# Fitting a minibinder to a DUF559 domain-containing protein

This site on a DUF559 domain-containing protein from the Microgenomates group mixes nonpolar side chains with charged and polar ones. A binder must shield the former from water without stranding the latter away from hydrogen-bonding partners.

Target: MGTYTFTEQARALYEALVRKGLMASPEHNDGHKRVDIAIIPAKIYIEIDGLQHFTDPKQIEADFSRDHHSDVGHFDTIRIPNIIIKNHLDEVVNAIAEVVAKRIQK

Starting minibinder, 87 residues: MNSAIFLRLLIILFDVFIRYFKEFKEEFGDDDDEELYEEEFEEFLNEDDASKAFHKYLEKGDNGNDVNFDNFEKELIKILKRVLKRQ

Every structure here, and every gain or loss, is computed rather than measured. Each design edits the template, meaning the best binder so far.

1. The edits are serine 3 to aspartate, isoleucine 18 to glutamate, glutamate 38 to isoleucine and aspartate 70 to serine. Ser3 meets target Asn94, Ala95 and Glu98, Ile18 meets target Leu51, and Glu38 forms a salt bridge with target Lys86. With these edits introduced, predicted affinity falls sharply, and no reliable complex emerges. Removing the salt bridge and placing acids near target Glu98 and Leu51 may all contribute.

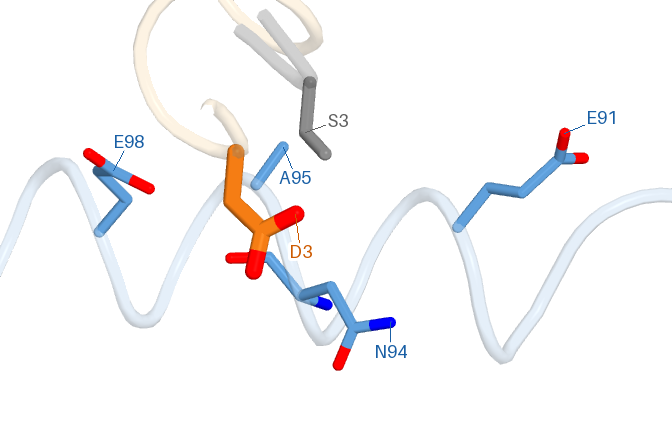
Serine 3 to aspartate, with the old side chain gray, the new one orange, and target Asn94, Ala95 and Glu98 blue. These views use one predicted model apiece and draw its polar contacts as dashes; the text goes by what most predictions agree on, which may be fewer bonds.

2. This design changes phenylalanine 6 to asparagine, arginine 8 to isoleucine, isoleucine 12 to valine and aspartate 15 to methionine. Phe6 rests against target Glu91, and Arg8 against target Phe64. In this binder, the edits greatly reduce predicted binding. Placement is uncertain, so blaming the lost aromatic ring is only a guess.

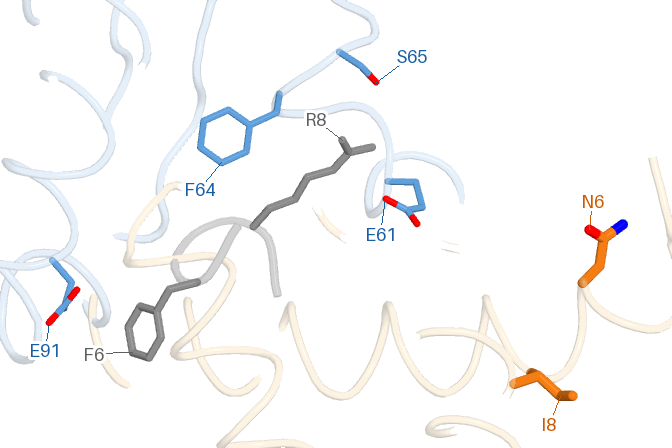
Arginine 8 to isoleucine and phenylalanine 6 to asparagine, overlaid on the template's pose near target Phe64 and Glu91.

3. Next come leucine 7 to asparagine, arginine 8 to alanine, phenylalanine 14 to methionine and glutamate 34 to proline. Leu7 touches target Phe64, Val92 and Ala95, while Phe14 touches target Phe54, Pro81 and Ile83. As for this design, it is predicted to bind far more loosely, with no settled position. Lost nonpolar packing and a proline within helix 2 are plausible causes.

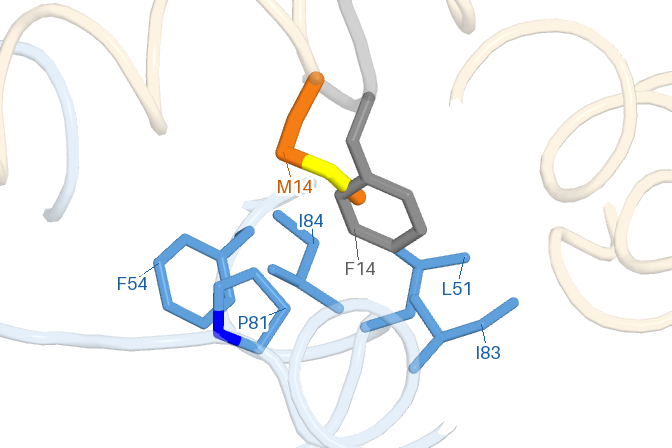
Phenylalanine 14 to methionine beside target Phe54, Pro81 and Ile83.

4. Consider leucine 7 to alanine, isoleucine 12 to serine, glutamate 42 to arginine and phenylalanine 69 to tryptophan. Only Leu7 makes firm contact, at the nonpolar patch around target Val92. The verdict is greatly reduced predicted binding. No dependable structure results, but alanine is probably too short to cover that patch.

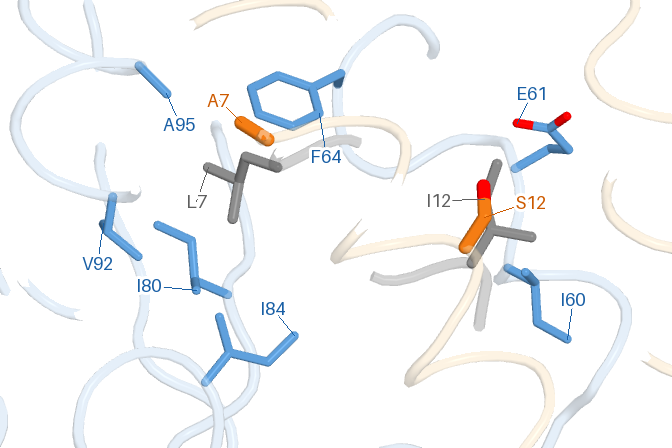
Leucine 7 to alanine and isoleucine 12 to serine, overlaid on the template's pose near target Ile60, Phe64 and Val92.

5. The edits are aspartate 15 to leucine, tyrosine 37 to methionine, aspartate 70 to tyrosine and glutamate 73 to methionine. Asp15 grazes target Phe54, and Tyr37 lies against target Leu51. With these introduced, computed affinity drops steeply. The binder cannot be placed reliably, and the old contacts do not explain so large a loss.

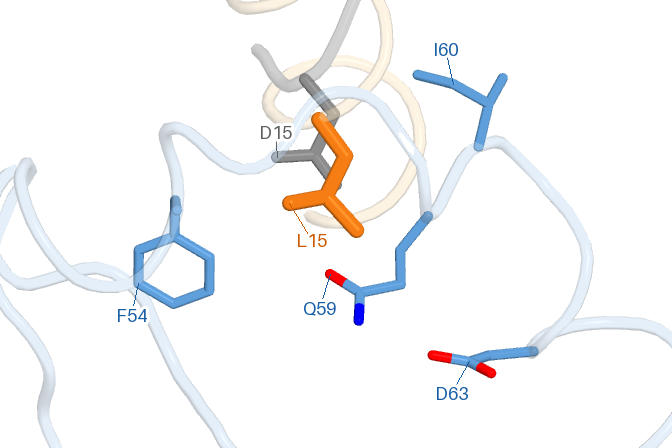
Aspartate 15 to leucine near target Phe54 and Ile60.

6. This design changes methionine 1 to serine, glutamate 34 to glutamine, tyrosine 37 to valine and aspartate 49 to glutamate. Met1 grazes target Glu98, Glu34 hydrogen-bonds to target Asn82 and the Leu51 backbone, and Tyr37 touches that same leucine. In this binder, the edits boost predicted binding. Ser1 makes a backbone hydrogen bond to target Glu98, Gln34 trades its hydrogen bonds for contact with target Ile83, and Val37 touches target Leu51 and Ile83. Glu49 has no stable partner. Better coverage of target Ile83 may help, though no edit is isolated. All four enter the template.

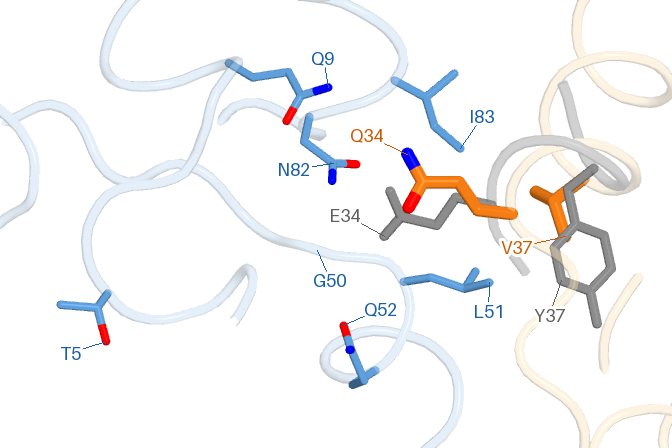
Glutamate 34 to glutamine and tyrosine 37 to valine beside target Leu51, Asn82 and Ile83.

7. Next come serine 1 to leucine, leucine 10 to phenylalanine, phenylalanine 14 to leucine and leucine 45 to aspartate. Ser1 bonds to target Glu98, Leu10 touches target Ile84 and His88, and Phe14 covers target Phe54, Pro81 and Ile83. This combination is expected to bind much more loosely, and its placement is unresolved. Positions 10 and 14 stay nonpolar, so shape may matter there.

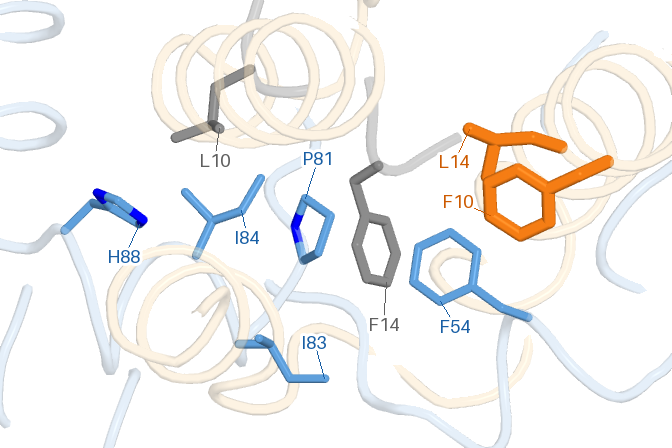
Phenylalanine 14 to leucine and leucine 10 to phenylalanine, overlaid on the template's pose near target Pro81, Ile84 and His88.

8. Consider alanine 4 to valine, leucine 7 to histidine, leucine 10 to phenylalanine and aspartate 15 to histidine. Ala4 makes a backbone hydrogen bond to target Glu98, and the two leucines cover target Val92, Ala95, Ile84 and His88. The verdict is much weaker modelled binding, without a trustworthy complex. Rigid rings may fit poorly where the leucines sit.

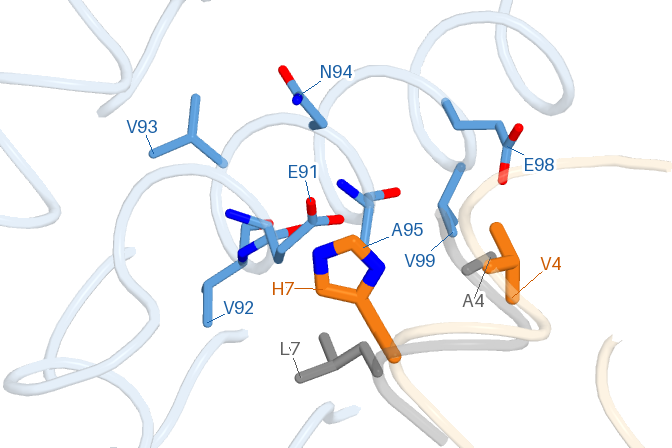
Leucine 7 to histidine and alanine 4 to valine, overlaid on the template's pose near target Val92, Ala95 and Glu98.

9. The edits are asparagine 2 to proline, phenylalanine 6 to asparagine, leucine 10 to isoleucine and aspartate 32 to tyrosine. Asn2 makes a backbone hydrogen bond to target Glu98, Phe6 meets target Glu91, and Leu10 meets target Ile84 and His88. With these introduced, predicted affinity falls sharply. Ile10 keeps both partners and adds target Glu91, but Asn6 loses contact and Pro2, lacking an amide hydrogen, loses the bond. Binder Glu38 also loses its hydrogen bond to target Asn87. These losses probably outweigh the new packing.

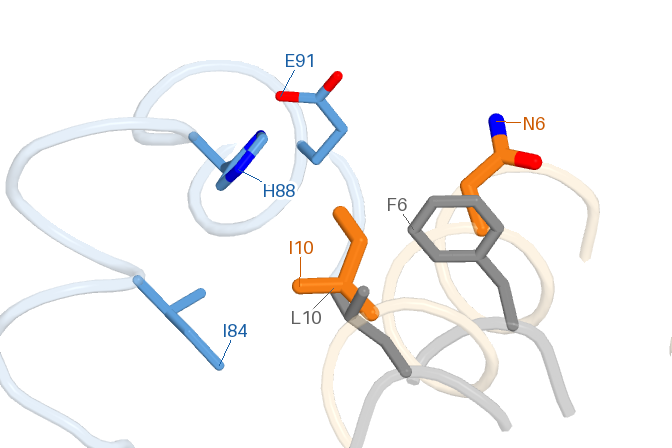
Leucine 10 to isoleucine and phenylalanine 6 to asparagine near target Ile84, His88 and Glu91, with the template overlaid on the new pose.

10. This design changes alanine 4 to valine, arginine 8 to isoleucine, aspartate 31 to proline and aspartate 33 to serine. Ala4 bonds to target Glu98 and Asp33 brushes target Leu51, while Arg8 and Asp31 lack stable partners in this template. In this binder, the edits boost predicted binding. The binder shifts, and its Val4, Leu7, Ile8 and Ile11 all meet target Phe64. Val4 also touches target Ala95 and Glu98, and Ile12 reaches target Pro57. The nonpolar cluster likely helps, though Pro31 and Ser33 could act indirectly through their loop. All four edits enter the template. Ile8 and Val4 also appear in designs 2 and 8, so a group's outcome need not describe each member.

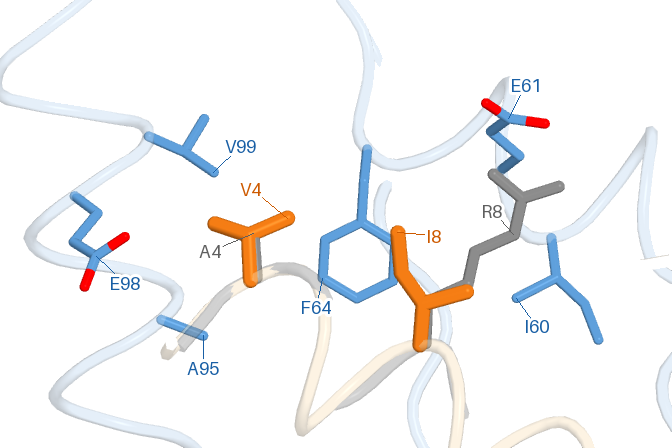
Alanine 4 to valine and arginine 8 to isoleucine near target Phe64, Ala95 and Glu98, with the earlier binder overlaid on the new pose.

11. Next come asparagine 2 to serine, leucine 7 to phenylalanine, isoleucine 11 to threonine and glutamate 35 to serine. Leu7 and Ile11 share target Phe64, and Ile11 also covers target Ile60, Pro81 and Ile84. As for this design, it is predicted to bind far more loosely. Phe7 reaches target Ile78 and Ile80 but leaves Phe64, as does binder Ile8, and Thr11 only skims target Ile84. Breaking up the cluster is the likely cost.

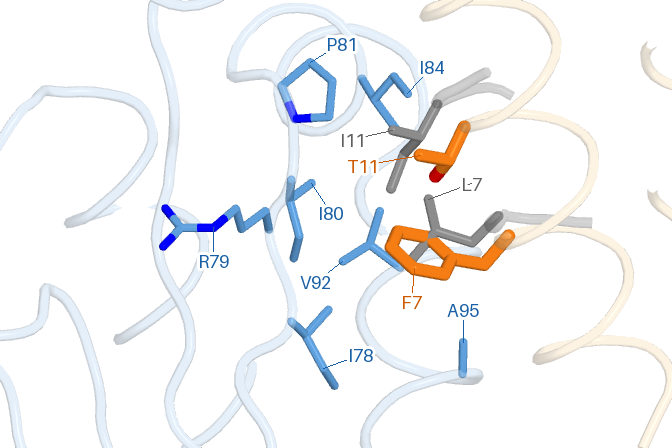
Leucine 7 to phenylalanine and isoleucine 11 to threonine beside target Ile78, Ile80, Ile84 and Val92.

12. Consider leucine 7 to isoleucine, valine 37 to phenylalanine, glutamate 38 to methionine and phenylalanine 41 to tryptophan. Their target partners include Phe64, Leu51, Lys86 and Ile83, respectively. The verdict is greatly reduced computed binding. The binder moves: Ile7 misses target Phe64, Phe37 merely brushes target Phe54, Met38 meets target Thr55, and Trp41 has no lasting contact. Added bulk and the lost salt bridge may displace helix 2.

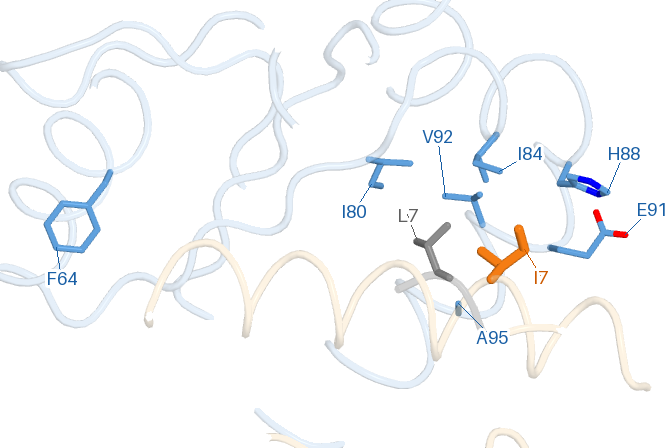
Leucine 7 to isoleucine near target Phe64, Glu91, Val92 and Ala95.

13. The edits are leucine 7 to glutamine, leucine 10 to phenylalanine, glutamate 42 to tyrosine and glutamate 73 to leucine. The leucines cover the patch around target Val92 and Ile84, Glu42 hydrogen-bonds to target His88, and Glu73 touches target Pro57. With these introduced, predicted affinity plunges and no clear arrangement remains. A polar amide on that patch and the removal of Glu42 may both hurt.

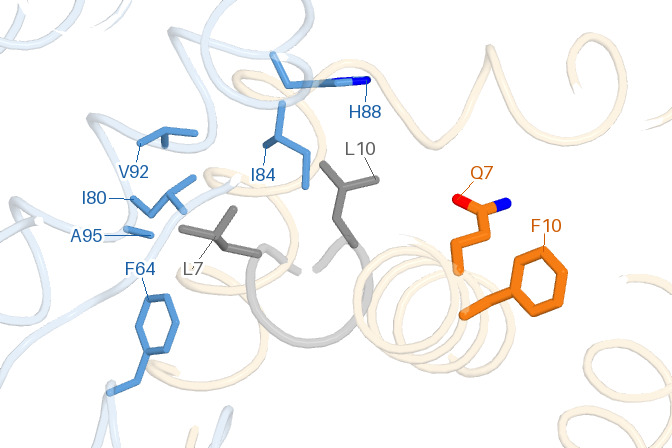
Leucine 7 to glutamine and leucine 10 to phenylalanine, overlaid on the template's pose near target Phe64, Ile84 and Val92.

14. This design changes arginine 19 to proline, lysine 22 to arginine, phenylalanine 69 to methionine and aspartate 70 to alanine. Phe69 lies against target Glu61, while the others make only glancing contacts. In this binder, the edits strongly reduce predicted binding. The complex is unresolved, but proline may distort helix 1, which carries most of the interface.

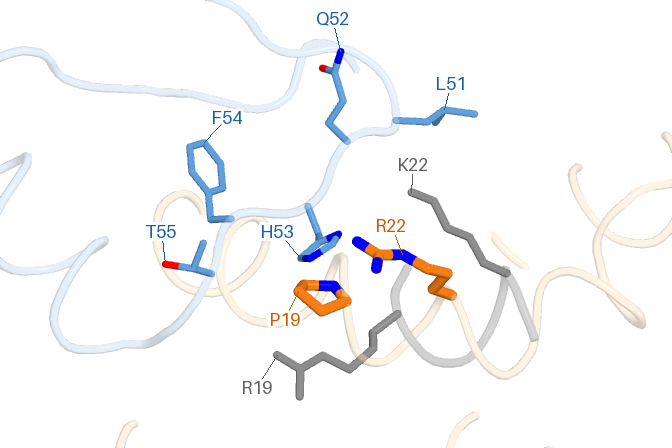
Lysine 22 to arginine and arginine 19 to proline, overlaid on the template's pose near target Leu51 and Thr55.

15. Next come leucine 10 to serine, glutamate 35 to proline, glutamate 42 to aspartate and glutamate 73 to lysine. Leu10 meets target Ile84 and His88, Glu42 meets target Asn87 and His88, and Glu73 meets target Pro57. This combination is expected to bind much more loosely, with no convincing placement. The shorter side chains may fail to reach target His88, and proline may disturb helix 2.

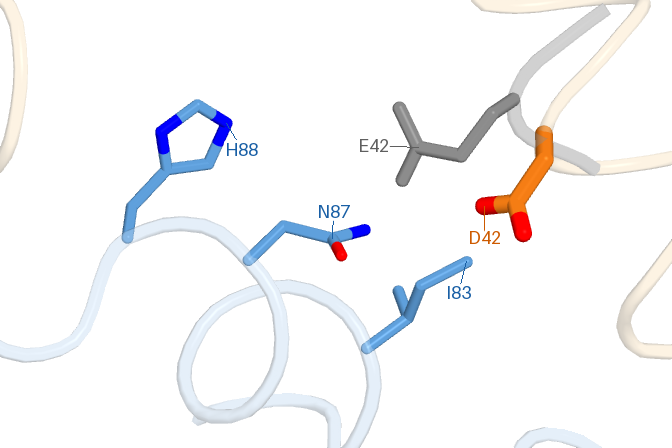
Glutamate 42 to aspartate beside target Ile83, Asn87 and His88.

16. Consider serine 3 to asparagine, leucine 10 to tyrosine, isoleucine 12 to leucine and glutamine 34 to leucine. Their target partners include Glu98, Ile84, Pro57 and, faintly, Leu51, respectively. The verdict is reduced predicted binding. Asn3 and Tyr10 keep the same partners, Leu12 adds target Ile60, and Leu34 meets target Gly50. However, binder Leu7 trades target Val92 for Ile84, and binder Glu38 loses its packing against target Lys86 and its hydrogen bond to Asn87. These indirect changes may explain the decline.

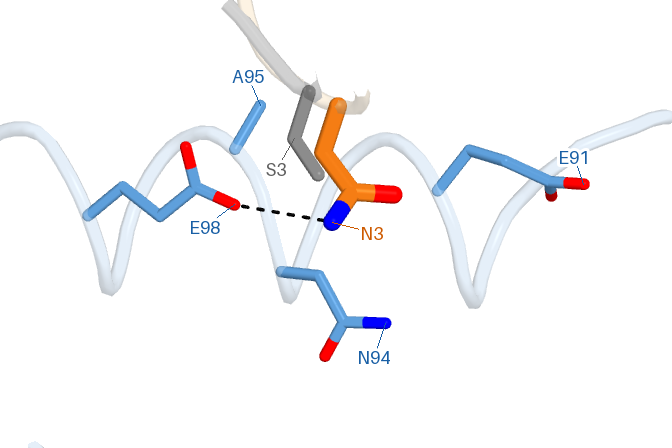
Serine 3 to asparagine beside target Asn94, Ala95 and Glu98.

The best overall is design 10, which also carries the edits of design 6. It is predicted to bind far better than the start, with a confidently modelled interface.

Final sequence: SNSVIFLILLIILFDVFIRYFKEFKEEFGDPDSQELVEEEFEEFLNEDEASKAFHKYLEKGDNGNDVNFDNFEKELIKILKRVLKRQ

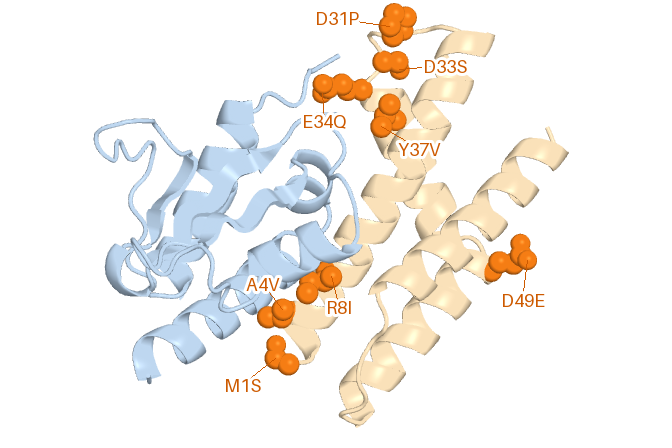
The whole final complex, with the target pale blue, the binder pale orange, and side chains that differ from the start as orange spheres.

Against this target, the predictions favor an intact helix 1 with a continuous nonpolar face, although grouped edits leave each position's share uncertain. Aliphatic side chains at binder positions 4, 7, 8 and 11 gather around target Phe64. Leucine is favored at 7, where it also reaches target Val92 and Ala95, and at 10, against target Ile84 and His88. Binder Ile12 meets target Pro57, aromatic Phe6 meets target Glu91, and Phe14 covers target Pro81 and Ile83.

On helix 2, the predictions favor compact Val37 against target Leu51, Phe41 against target Ile83, and glutamates at 38 and 42 to engage target Lys86, Asn87 and His88. They disfavor designs that replace Leu7 or Leu10, even with other nonpolar residues, put polar groups on the nonpolar face, remove those glutamates, or introduce proline into the contacting helices.